Designing a minibinder against a DinB-like protein

The target is a DinB-like domain-containing protein from an unclassified Candidatus Eisenbacteria organism, and the sequence used may be a single domain of it. The site is mostly helical, with a few adjoining loops, and mixes hydrophobic, polar and charged side chains.

Target sequence: MTESERLAEELDKALNGGAWHGPSWREALEGVSRQAALGRPIPEAHSIAEIVLHATTWHDVVRRRLEGETPQVPDAEDWPPADLPEDDVWSAVLGRLFESGRALCETVRRFPAERLLEQRPRVDDTWFALISGELQHVLYHAGQIAVLKKSTGRV

Starting binder, 92 residues: SPSIAELFRRDREAMADFIEAEAGGDLGAALARDFREAFAAVDLDPDATEIDYVRAQAEGLRRFLRLLLRRHPRSDVDFSDLLDAYLKFRSQ

All structures and binding effects here are computed judgments about a modelled interface, not measurements. The binder meets the site mainly with its third and fourth helices. Each new design mutates the working design, the best so far, and is compared with it.

What does Arg55Met/Leu61Gln/Arg90Gln do to the starting binder?

Result: it is predicted to impair binding severely, and no reliable complex emerges. Binder Arg55 and Arg90 had formed salt bridges with target Glu10 and Asp125, while binder Leu61 lay against target Gln136, Leu139 and Tyr140. Removing both charges and making a hydrophobic contact polar could each be costly, but the effects cannot be separated.

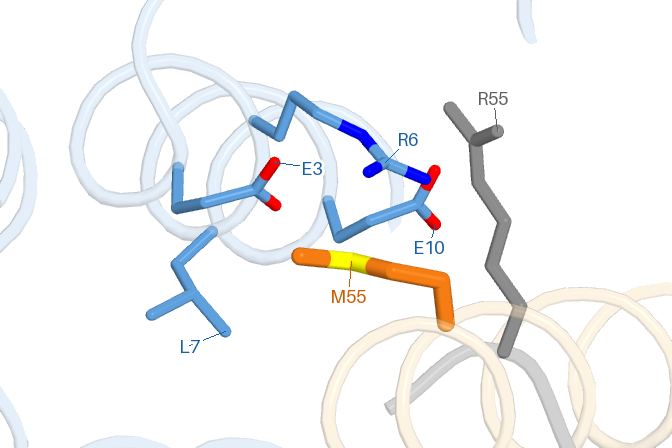
Arg55Met near target Glu3, Arg6, Leu7 and Glu10, with the old side chain gray, the new one orange and target residues blue. In every panel, a dashed line is a polar contact in that particular model; some don't hold up in repeat predictions, and the text doesn't count them.

How does Gln57Phe/Ser80His fare?

Result: predicted affinity rises, and this becomes the working design. In the third helix, Phe57 gives up glutamine's hydrogen bond to target Gln136 but still rests against it. In the fourth, His80 keeps a backbone hydrogen bond to target Tyr140 and packs against target Gln144, where serine made a hydrogen bond. The larger rings may cover this surface better, even though binder Leu69 and Val77 lose their contacts.

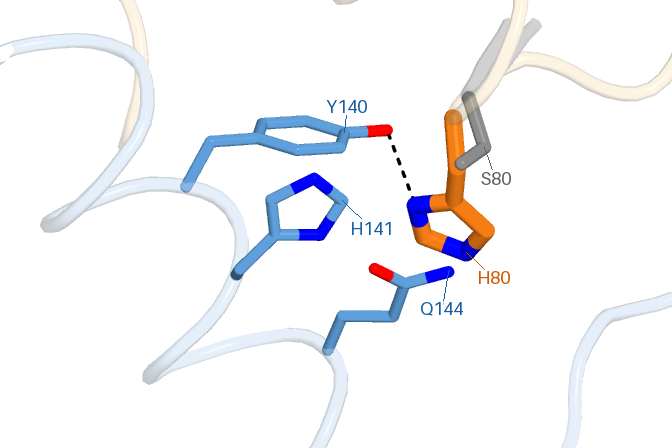
Ser80His beside target Tyr140, His141 and Gln144.

What about Asp76Asn/Arg90Lys?

Result: this pair is expected to enhance affinity and is carried forward. Binder residue 76 has no stable contact before or after, and Lys90 keeps the salt bridge to target Asp125. Binder Ala58 gains a backbone hydrogen bond to target Gln136, but the contacts do not reveal which mutation helps.

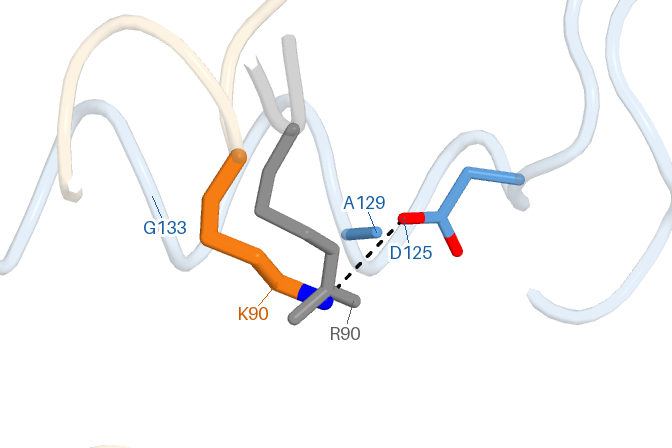
Arg90Lys with target Asp125, Ala129 and Gly133.

What happens with Tyr53Ile/His80Phe/Asp84Leu?

Result: the design underperforms badly in silico, with no dependable binding pose. Binder Tyr53 had packed against target Phe128, His80 had hydrogen-bonded to target Tyr140, and Asp84 to target His54, His137 and His141. Phenylalanine and leucine side chains cannot make such bonds, so a plausible explanation is that this histidine-rich patch needs polar partners. Losing the tyrosine ring may also matter.

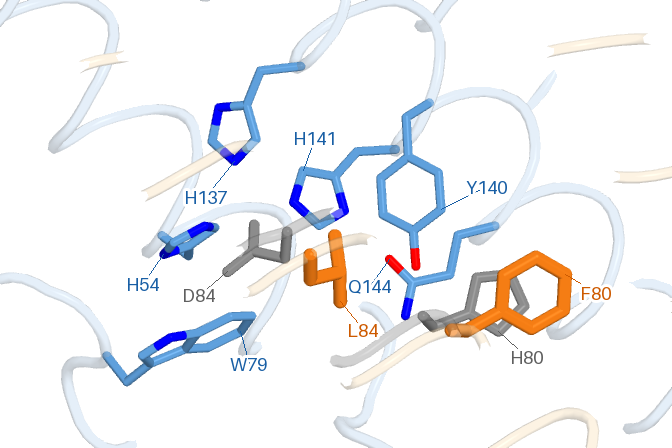
His80Phe/Asp84Leu laid onto the working design's pose, near target His54, His137, Tyr140, His141 and Gln144.

Does Glu50Tyr/Arg62Glu change anything?

Result: it is predicted to be harmless but no help, so the working design stands. Tyr50 removes a negative charge beside target Glu3 and adds contact with target Leu117, and Glu62 hydrogen-bonds to target His21, which arginine only grazed. Meanwhile binder Ile4 loses target Leu117 and binder Thr49 loses target Glu3, so gains and losses may cancel.

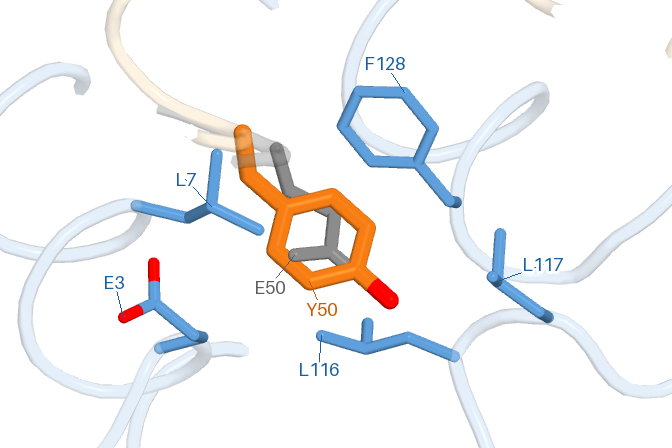
Glu50Tyr among target Glu3, Leu7, Leu116, Leu117 and Phe128.

And Glu50Phe/Ile51Val/Val54Ile, all in the third helix?

Result: it is predicted to improve binding and becomes the working design. Phe50 drops the like charge near target Glu3 and adds target Leu7 and Leu117 to its contacts with Leu116 and Phe128. Ile54 keeps valine's partners, target Leu7, Phe128, Ser132 and Leu135, with a slightly larger side chain. Val51 still touches target Arg6 and Glu10 but lets go of Leu7 and Glu3. Together they probably fill this hydrophobic patch better, though none can be credited alone.

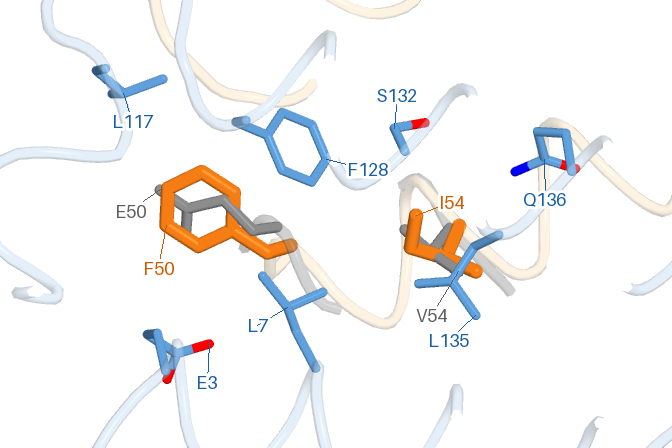
Val54Ile and Glu50Phe against target Glu3, Leu7, Leu117, Phe128, Ser132 and Leu135.

What follows from Arg10Gln/Arg55Glu?

Result: predicted affinity falls. Binder Arg10, in the first helix, had a salt bridge with target Asp125, which glutamine loses. Glu55 still touches target Trp20 but sets a negative charge beside target Glu10, where arginine made a salt bridge. Both changes probably worsen the charge match.

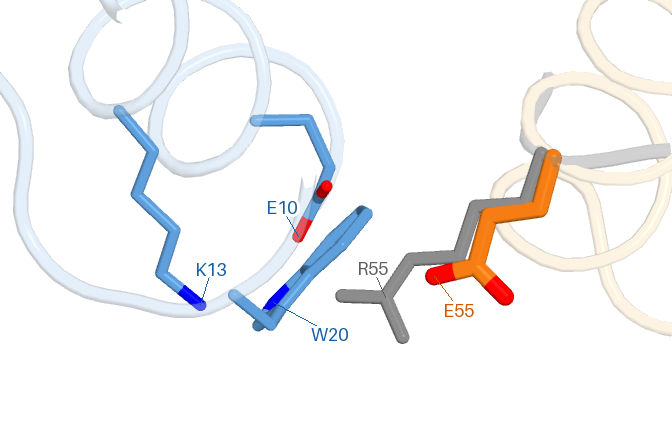
Arg55Glu near target Glu10, Lys13 and Trp20.

How does Phe57Leu/Val77Ala compare?

Result: predicted binding is essentially unchanged, and the pair is not kept. Leu57 packs against target Gln136 as phenylalanine did, suggesting that an aromatic ring is not essential. Ala77 only brushes target Glu44. The salt bridge from binder Arg10 to target Asp125 also disappears, so it may be dispensable.

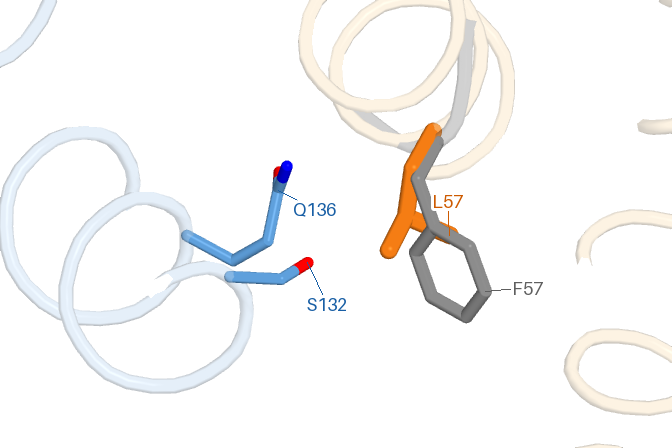
Phe57Leu beside target Ser132 and Gln136.

What is the effect of Ser1His/Ala58Asp/Val77Ile?

Result: it performs about equally in silico, and the working design stays. His1, in the binder's opening loop, now touches target Leu117, while Ile77, like valine, finds no lasting partner. Asp58 keeps alanine's contacts with target Trp20 and Gln136, adds a hydrogen bond to Trp20 and reaches target Leu139. Extra contacts need not bring a predicted gain.

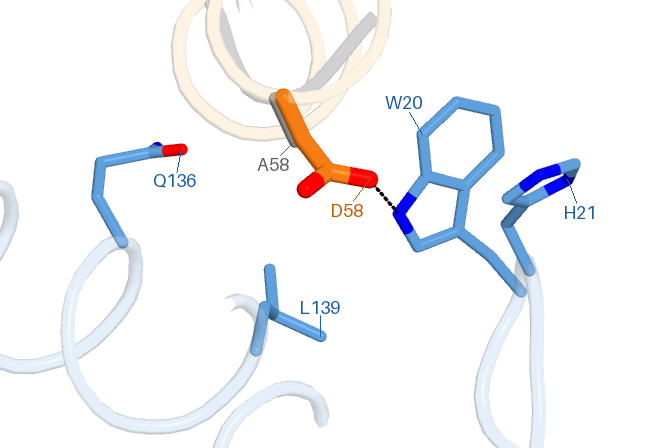
Ala58Asp with target Trp20, His21, Gln136 and Leu139.

Where does Phe50Tyr/Ala58Val/Asp84His lead?

Result: it is expected to reduce affinity sharply. Tyr50 keeps all of phenylalanine's partners. Val58 still touches target Trp20, but the backbone hydrogen bonds from binder positions 54 and 58 to target Gln136 vanish, perhaps because a branched side chain disturbs the helix's seating. His84 trades aspartate's hydrogen bonds to target His54 and His137 for one to target Asp78. The changes at 58 and 84 are the likelier causes.

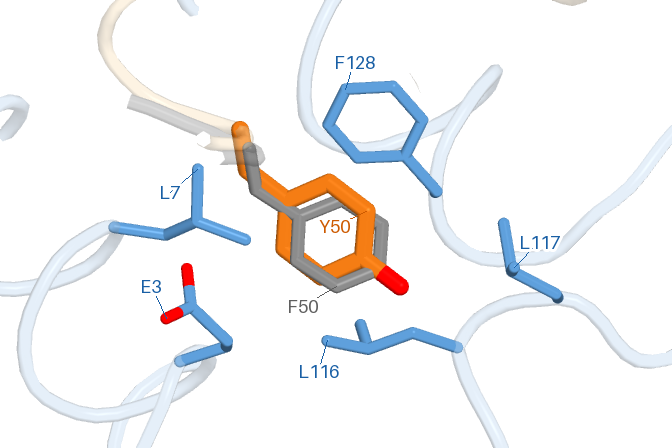
Phe50Tyr among target Glu3, Leu7, Leu116, Leu117 and Phe128.

What comes of Ile4Thr/Ala58Gly?

Result: predicted affinity drops steeply. Thr4 loses what was only a glancing contact with target Leu117. Gly58 loses the packing against target Trp20 and the backbone hydrogen bond to target Gln136, and binder Phe57 also leaves Gln136. Glycine has no side chain to pack and tends to destabilize helices, making it the more likely cause.

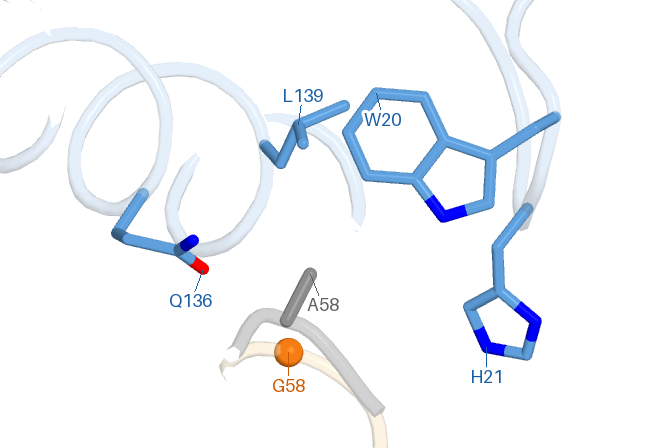
Ala58Gly near target Trp20, His21, Gln136 and Leu139.

How about Val51Leu/Asn76Asp/Val77Ile?

Result: the combination is predicted to be very harmful. Leu51 keeps target Glu10 but loses target Arg6, and binder residues 76 and 77 still make no stable contact. Farther off, binder Phe79 and Leu87 lose target Tyr140 and Gly133, respectively. Ile77 was tolerated earlier, which points toward the other mutations, but the contacts hardly explain so large a drop.

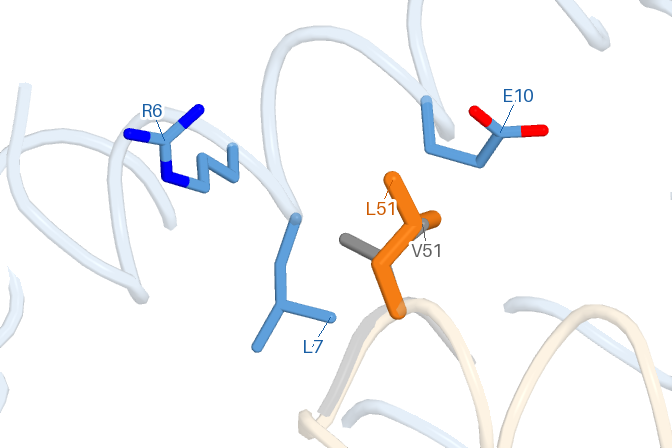
Val51Leu beside target Arg6, Leu7 and Glu10.

What does Ile4Trp/Ala58Met do?

Result: it underperforms by a wide margin in silico, and its placement on the target is uncertain. Binder Ile4 had only skimmed target Leu117, while Ala58 sat close against target Trp20 and Gln136. Methionine may be too long for a space that accepted aspartate, although the bulky tryptophan could also be responsible.

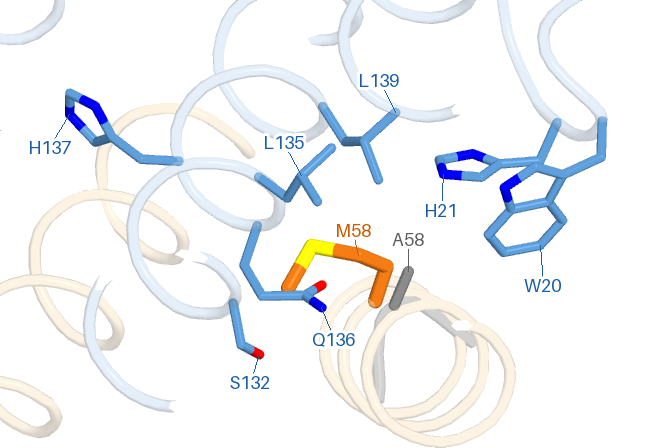
Ala58Met laid onto the working design's pose, near target Trp20, His21, Gln136 and Leu139.

How does Phe57Arg/Lys90Arg turn out?

Result: it is predicted to impair binding greatly. Arg57 still touches target Gln136. Arg90 keeps the salt bridge to target Asp125 without lysine's additional packing, and binder Arg10 loses its own bridge to that residue. These modest changes leave the size of the loss unexplained, though a charge may be unwelcome at position 57.

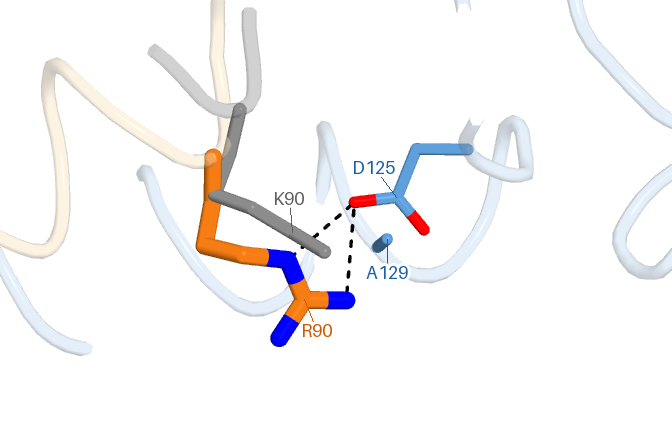
Lys90Arg with target Asp125 and Ala129.

What happens with Phe50Trp/Arg55Phe/Ser91Gln?

Result: expected affinity falls heavily, and no trustworthy pose is found. Tryptophan may overfill the hydrophobic patch that held binder Phe50, and Phe55 cannot replace the salt bridge to target Glu10. Binder Ser91 had hydrogen-bonded to target Arg65 and, through the backbone, Arg120, an arrangement the longer glutamine may disturb. Any of these could contribute.

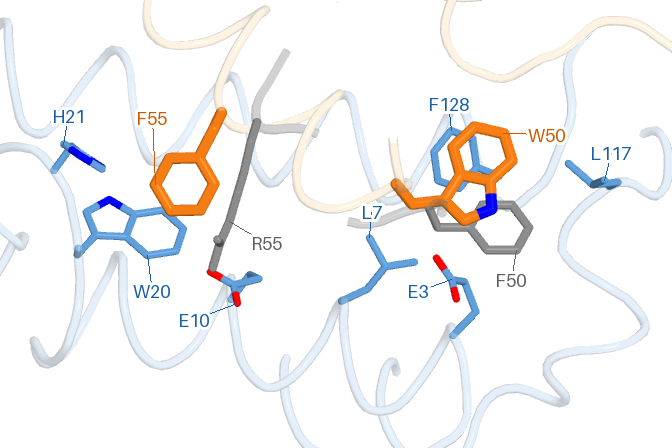
Phe50Trp/Arg55Phe near target Glu3, Leu7, Glu10, Trp20, Leu117 and Phe128.

And what of Phe57Ser/Leu83Val?

Result: the pair is expected to reduce affinity. Ser57 adds a hydrogen bond to target Gln136, and Val83 touches target Tyr140 as leucine did. However, binder Leu87 loses target Gly133, and binder Arg10 loses target Asp125. The smaller side chains probably bury less surface, which the new bond does not make up for.

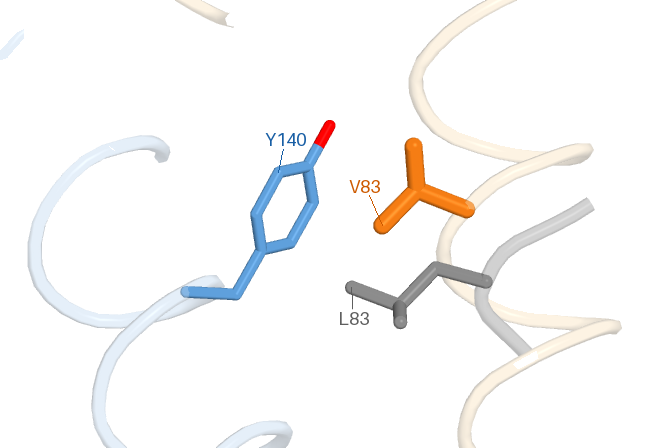
Leu83Val against target Tyr140.

The best design overall therefore carries Glu50Phe/Ile51Val/Val54Ile/Gln57Phe/Asp76Asn/Ser80His/Arg90Lys. It far outperforms the starting binder in silico, and its interface is modelled with confidence.

Final sequence: SPSIAELFRRDREAMADFIEAEAGGDLGAALARDFREAFAAVDLDPDATFVDYIRAFAEGLRRFLRLLLRRHPRSNVDFHDLLDAYLKFKSQ

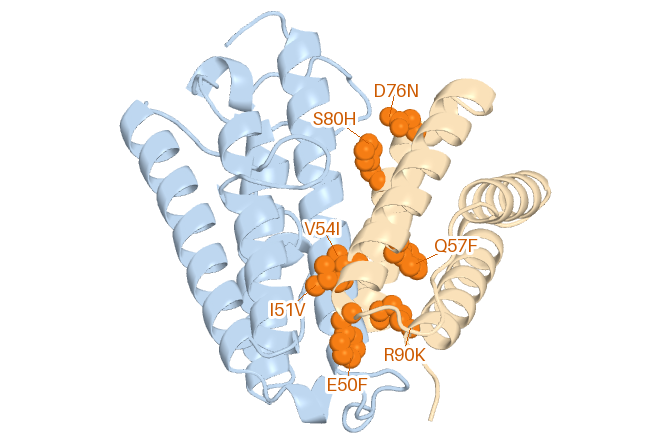
The whole final complex, with the target pale blue, the binder pale orange and side chains that differ from the start as orange spheres.

What, then, does this target want? On the binder's third helix, the predictions favor hydrophobic Phe50 and Ile54 against the target patch around Leu7, Phe128 and the neighboring leucines, flanked by binder Val51 and Tyr53. They favor positive Arg55 opposite target Glu10, phenylalanine or leucine at position 57 against target Gln136, and alanine at 58, where aspartate also appears tolerated.

On the fourth helix, they favor His80 at target Tyr140 and Gln144, with binder Phe79 and Leu83 packing on that tyrosine, and Asp84 hydrogen-bonding to target His54 and His137. Binder Lys88 and Lys90 pair with target Asp78 and Asp125, and Ser91 bonds to target Arg65.

The predictions disfavor designs that remove the positive charge at binder position 55, replace Asp84, or put tryptophan at 50, leucine at 51, arginine or serine at 57, or glycine, valine or methionine at 58. Each of these came with other mutations, so they are warnings rather than isolated effects. Overall, the models prefer snug hydrophobic packing on the third helix with the surrounding salt bridges and hydrogen bonds preserved.